The surface considered here belongs to a four helix bundle protein from Betaproteobacteria. It is almost entirely helical, and it mixes aliphatic and aromatic side chains with charged ones, most of them basic. The design set against it is a minibinder of 73 residues.

The target sequence is: MAIHTQLPIHKTGSELLGLVARIHAQMPRGYKRSVGDKIIGHCSEMLDLMALANATKNEQRAKHIQDILKHNRAATVWLRVGFDLRAVSTEPWSKSIQMLDNVGKQASGWLNKTREKAPAA

The binder starts as: QDLEELVKDYIEWFAENLDEDEIEDMLEEAEDFLEEEEDDDDDDDDDEDEEELIEHLKAYAKAAKELLKEKNQ

Folding the sequences together gives this model.
Amino acid sequence: MAIHTQLPIHKTGSELLGLVARIHAQMPRGYKRSVGDKIIGHCSEMLDLMALANATKNEQRAKHIQDILKHNRAATVWLRVGFDLRAVSTEPWSKSIQMLDNVGKQASGWLNKTREKAPAA
Amino acid sequence: QDLEELVKDYIEWFAENLDEDEIEDMLEEAEDFLEEEEDDDDDDDDDEDEEELIEHLKAYAKAAKELLKEKNQ
């Protein structure tokens, strides 16, 4: 059975978590516990959900992938908030948004595949 | 500080970047944060950063509600 850390989506998510950890470390102190913690929390939840989706199938997998997409959107909002408030610089903001988009597209494709194969099982 | 301008910017951002379901998720996220702020922010509430964050999130929520309201009419 494939290990979830070898999934392309998990590799991208792990790189994203590393980037958002650096964003958090460099945030002004007034935003770390609010904006920063929200960003890291959502990105960390996506990784946990990728592992759960890998370990399940059919409807359970689809639900975990849908939850990945919810956290993906929430992280995107908090990063935009951080950028608008000048708590996140342009380059790390742009790179993290790119990675979130990549994860979101992979999760959507994974969800579609999961739904196509569920009736066949 | 110009609330009307902030709301206009957020309506444009939502319309360009999110569909209706995503806008609903974003509204929920903003409202959950505004409810949570009572837990951990007592010592920080005199900082201008927190006031700006709260104003920002309120404008976010207002814009999301207005856009969803327009789609339902």

Every structure and effect described below comes from a structure prediction model, not from measurement, and real binding may differ. Each candidate makes one substitution in the working design, the best binder so far, and is compared with it.

The first candidate, E29K, is predicted to bind less well than the starting design. The substitution reverses a charge in the binder's second helix, exchanging a carboxylate for an amine. The model cannot place either version on the target with confidence, so there are no dependable contacts to explain the loss. The starting sequence remains the working design.

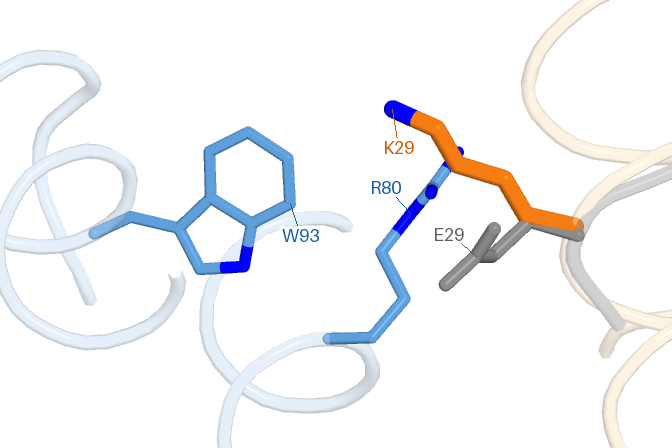
E29K is shown with target R80 and W93, the earlier binder superimposed on the new pose, with the old side chain in gray, the new one in orange and target residues in blue. Throughout, dashed lines are the polar contacts of just the one model drawn; the description keeps to bonds found in a majority of the models.

In this binder, E52Y leaves predicted binding about where it was. An acidic side chain in the third helix gives way to an aromatic ring, which offers more surface to bury, but the binder's position is uncertain both before and after. The substitution is not kept.

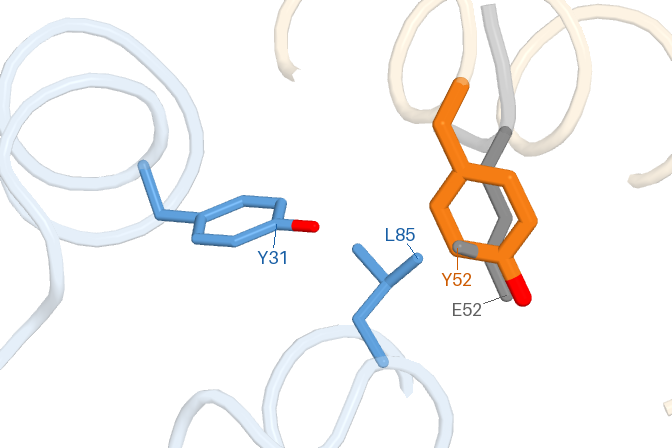
E52Y is shown with target Y31 and L85.

According to the model, F33L likely enhances binding. With phenylalanine at this position in the second helix, the binder has no reliable placement. With leucine it settles onto the target, the new side chain resting against target S34, K38 and W78. Both residues are hydrophobic, which suggests that the difference is one of shape: the smaller, branched leucine may fit between the target's lysine chain and tryptophan ring where a rigid phenyl group does not. F33L enters the working design.

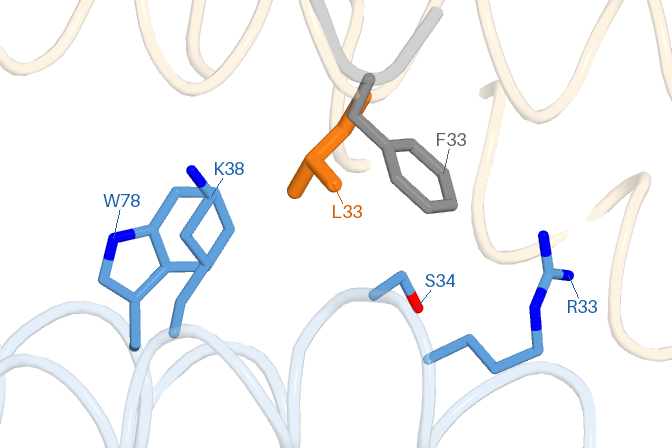
F33L is shown with target R33, S34, K38 and W78, the earlier binder superimposed on the new pose.

The computed outcome of L6T for engagement of the target is essentially no change. Binder L6, in the first helix, only grazes target D84, and the smaller, polar threonine makes no lasting contact. Elsewhere, binder Y60 loses its contact with target V81. Position 6 appears to lie at the margin of the interface, and leucine stays.

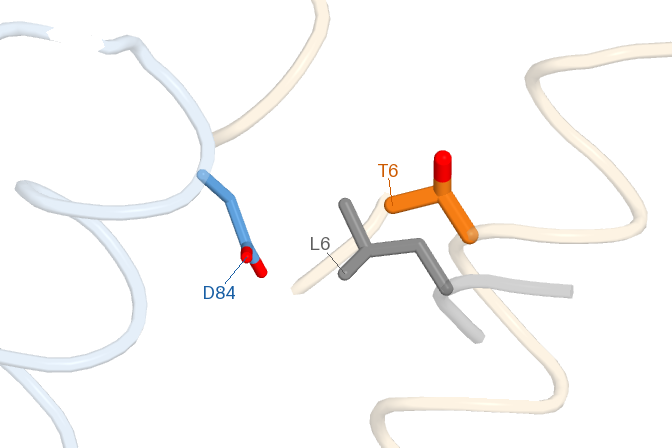
L6T is shown with target D84.

Once L18N is in the sequence, affinity is expected to be far lower. Binder L18 sits in the loop after the first helix and lies against target R73, whereas with asparagine the model no longer finds a dependable placement for the binder. Arginine has a stretch of methylene groups beneath its charged tip, and leucine is well suited to covering it. A short polar amide probably cannot do the same, and it may also unsettle the loop. The working design retains L18.

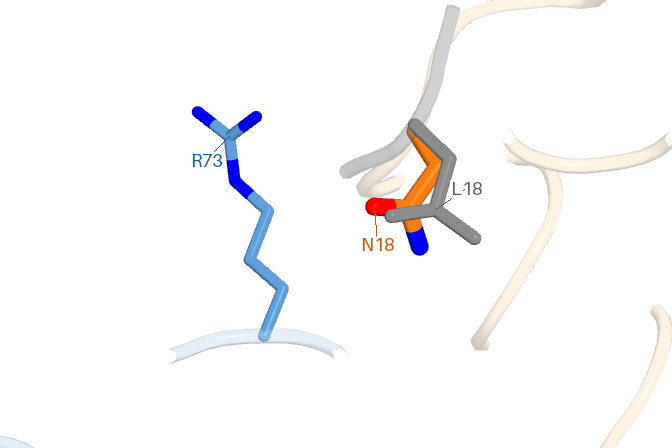
L18N is shown with target R73.

Judged against the working design, E22D confers no appreciable change in predicted binding. Binder E22, in the second helix, lies along target K70 and R73 and forms a salt bridge with R73. Aspartate, shorter by a methylene group, keeps the bridge but gives up the packing, and a separate bridge between binder E52 and target R86 also disappears. The negative charge at position 22 may therefore matter more than the length of its side chain. Glutamate is retained.

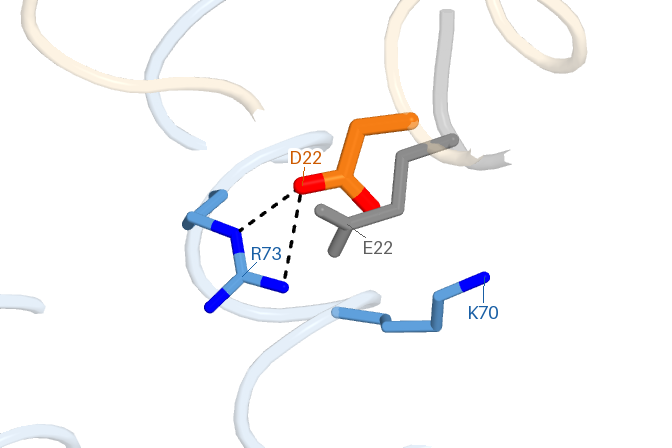
E22D is shown with target K70 and R73.

In this binder, N17S does not noticeably alter modelled binding. Binder N17, at the end of the first helix, is linked to target R73 by a backbone hydrogen bond, while serine only brushes that residue. The bond seems to contribute little, perhaps because water can readily replace it. The working design is unchanged.

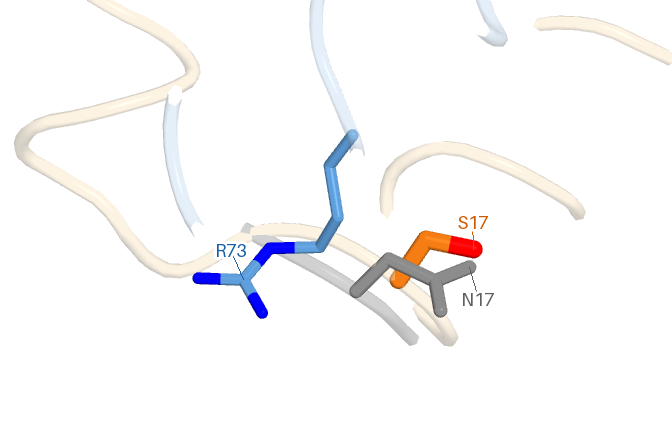
N17S is shown with target R73.

The model indicates that L6F likely has no effect on binding. The larger ring reaches from the first helix to make fuller contact with target D84 than leucine does, and binder D21 gains a salt bridge with target K70. A phenyl ring against a carboxylate buries little hydrophobic target surface, which may be why the closer contact brings no benefit. The substitution is not carried forward.

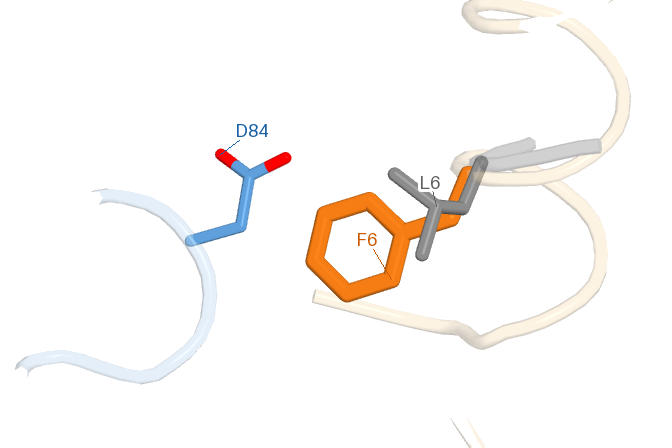
L6F is shown with target D84.

For engagement of the target, the predicted result of L6V is little or no change. Valine is still hydrophobic but shorter, and it loses leucine's faint contact with target D84. Since threonine, phenylalanine and valine all perform much as leucine does, the interface seems indifferent to size and polarity at position 6 over this range. Leucine again stays.

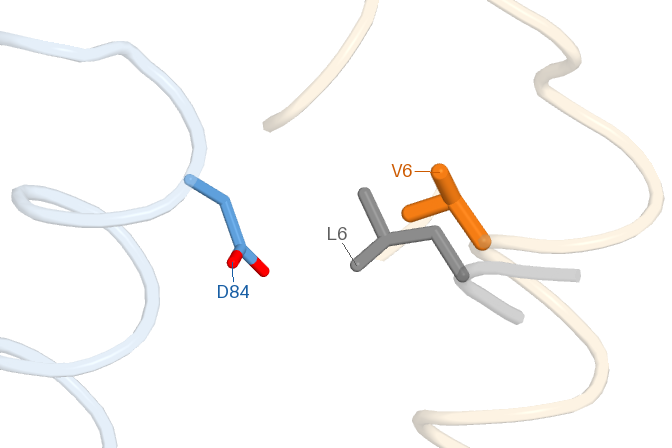
L6V is shown with target D84.

With D49H in the sequence, affinity is predicted to be higher. Binder D49, in the third helix, lies against target Y31 and shares a backbone hydrogen bond with it. Histidine gives up that bond but stays against Y31 and also reaches P28 in a target loop. Tyrosine and proline both present rings, and an imidazole plausibly complements them better than a small, strongly hydrated carboxylate. D49H joins F33L in the working design.

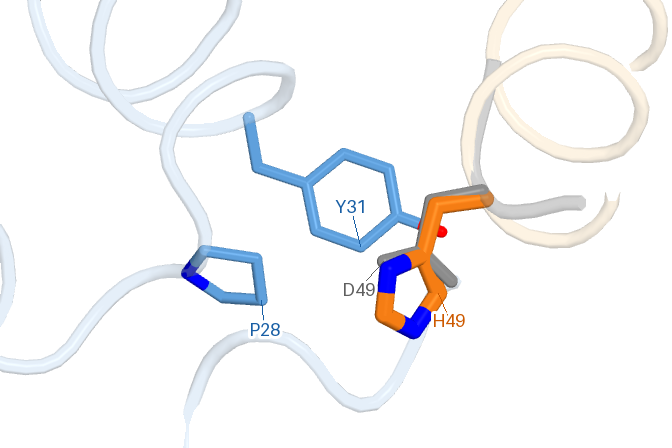
D49H is shown with target P28 and Y31.

Relative to the working design, W13E confers diminished binding in the model. Binder W13 projects from the first helix across target R73, T76 and V77, while glutamate holds no steady contact, despite the possibility of pairing with the arginine. Its neighbours also change partners: binder Y10 moves from target V81 to R80, binder F14 gains target T76, and binder D9 loses its salt bridge with target R80. The broad indole probably both covers this patch and keeps the helix in register. Tryptophan is retained.

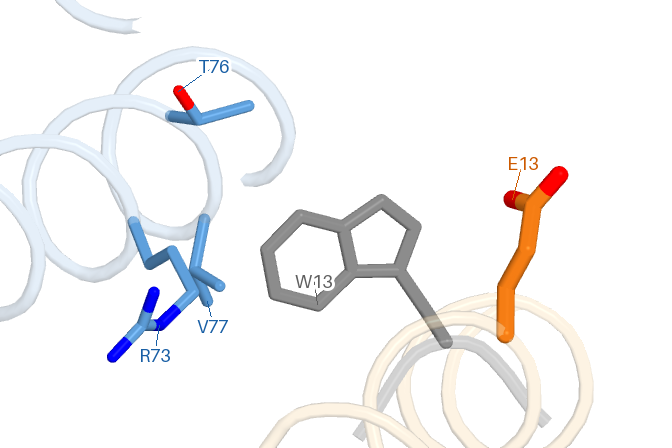
W13E is shown with target R73, T76 and V77.

In this binder, E31Q makes no real difference to computed binding. Neither glutamate nor its neutral amide counterpart maintains contact with the target from this position in the second helix, which is consistent with the charge being dispensable. The substitution is not adopted.

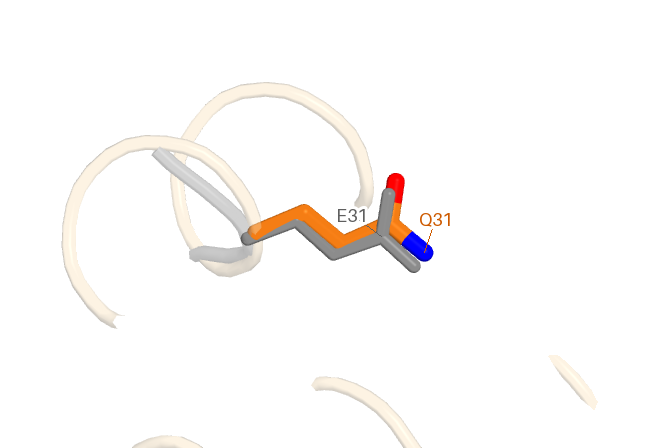
E31Q is shown with no target residue close enough to be drawn.

By the model's account, L53I likely diminishes binding. Binder L53, in the third helix, rests on target Y31. Isoleucine keeps that contact and adds target L85, and binder H49 gains a hydrogen bond to target Y31, while binder Y10 loses target V81. These contacts do not clearly explain the loss. One possibility is that branching next to the backbone shifts the helices at some cost to the wider interface. Leucine remains.

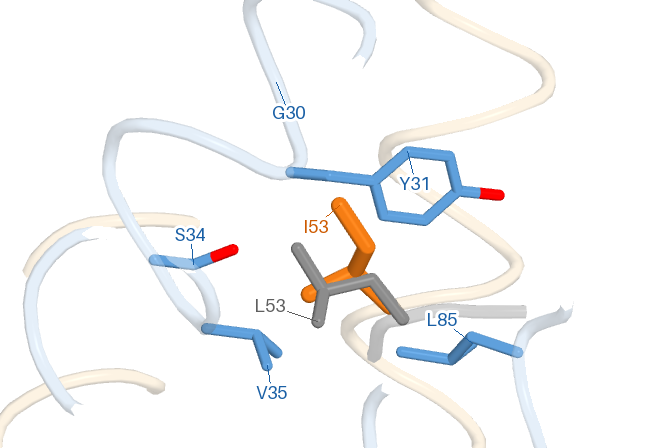
L53I is shown with target G30, Y31, S34, V35 and L85.

The modelled outcome of L18W for engagement of the target is a loss. In the binder's loop, leucine touches target R73, whereas tryptophan spreads over R73, A74 and V77. At the same time, binder Y60 parts from target V81. The bulky ring may gain its contacts at the expense of the fit elsewhere. Together with the larger loss for asparagine, this suggests that position 18 suits a hydrophobic side chain of moderate size, and L18 is kept.

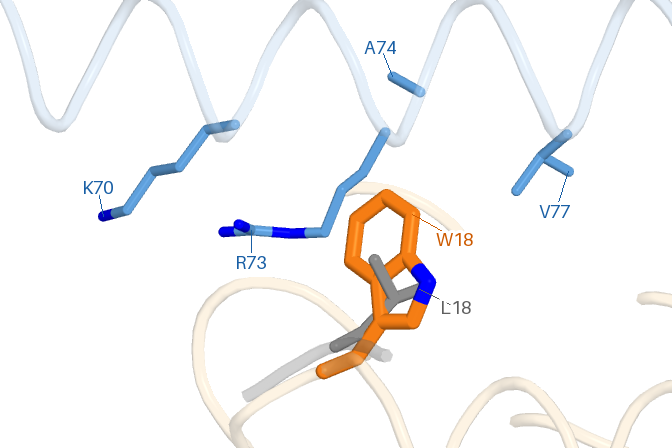
L18W is shown with target K70, R73, A74 and V77.

Once D43N is introduced, expected affinity is about the same. Binder D43, in the long acidic loop, forms a salt bridge with target R29, and the neutral asparagine has no persistent partner. An exposed ion pair on a presumably mobile loop may be worth little, since both charges are well solvated when apart. Aspartate stays.

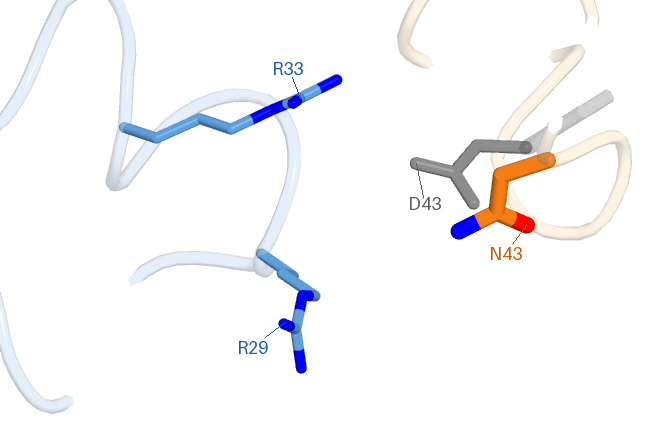
D43N is shown with target R29 and R33.

Judged against the working design, M26Q confers greatly improved predicted binding. Binder M26, in the second helix, contacts target A74, V77 and W78. Glutamine keeps only A74, and binder D40 also loses its salt bridge with target R33, so the contacts alone do not account for the gain. Glutamine is similar to methionine in length but ends in a polar amide, and it may turn toward solvent and leave neighbouring side chains room to seat better, although this is conjecture. M26Q is carried forward.

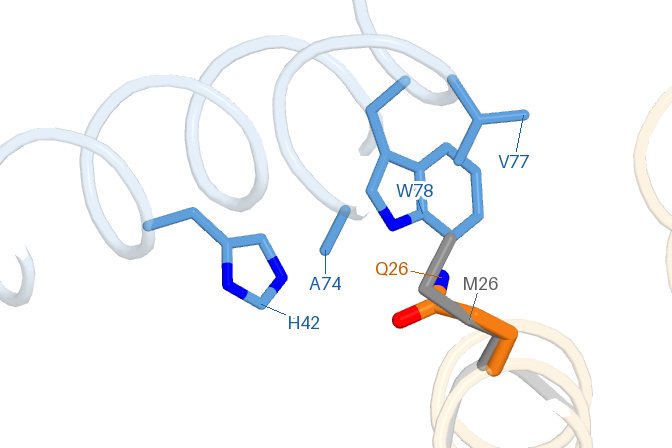
M26Q is shown with target H42, A74, V77 and W78.

The best design overall is M26Q/F33L/D49H. It is predicted to bind far better than the starting design, and its interface is modelled with confidence.

Its sequence is: QDLEELVKDYIEWFAENLDEDEIEDQLEEAEDLLEEEEDDDDDDDDDEHEEELIEHLKAYAKAAKELLKEKNQ

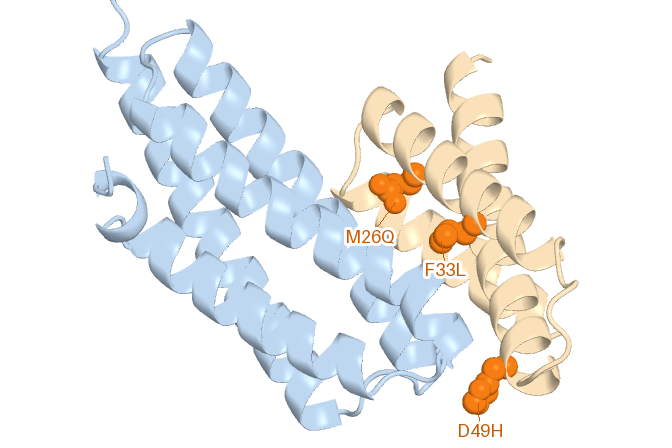
The whole final complex is shown with the target in pale blue, the binder in pale orange and the side chains of M26Q/F33L/D49H as orange spheres.

Against this target, the predictions favor a binder that covers the hydrophobic patch of V77, W78 and V81 with aromatic and aliphatic side chains. From the binder's first helix, Y10 meets target V81, F14 meets V77, and W13 spans R73, T76 and V77. Binder L33, L57 and Y60 converge on target W78, with leucine preferred to phenylalanine at position 33. Beside this patch, the predictions favor leucine at binder position 18 against target R73, and glutamine over methionine at position 26 against target A74. Around target P28 and Y31 they favor histidine at binder position 49 and leucine at 53, while binder E52 and H56 cover target L85.

Acidic binder residues complete the modelled interface. D9 pairs with target R80, and position 22 pairs with target R73 as either glutamate or aspartate. Binder E29 lies against target K38 and hydrogen bonds to H42 and W78, a setting that would probably suit lysine poorly. The predictions disfavor that charge reversal, along with an acid in place of binder W13, a small polar or very bulky residue at position 18, and isoleucine at 53, and they are indifferent to the substitutions tried at binder positions 6, 17, 31 and 43. They appear to reward side chains that fit the interface as a whole over those that simply touch more of the target.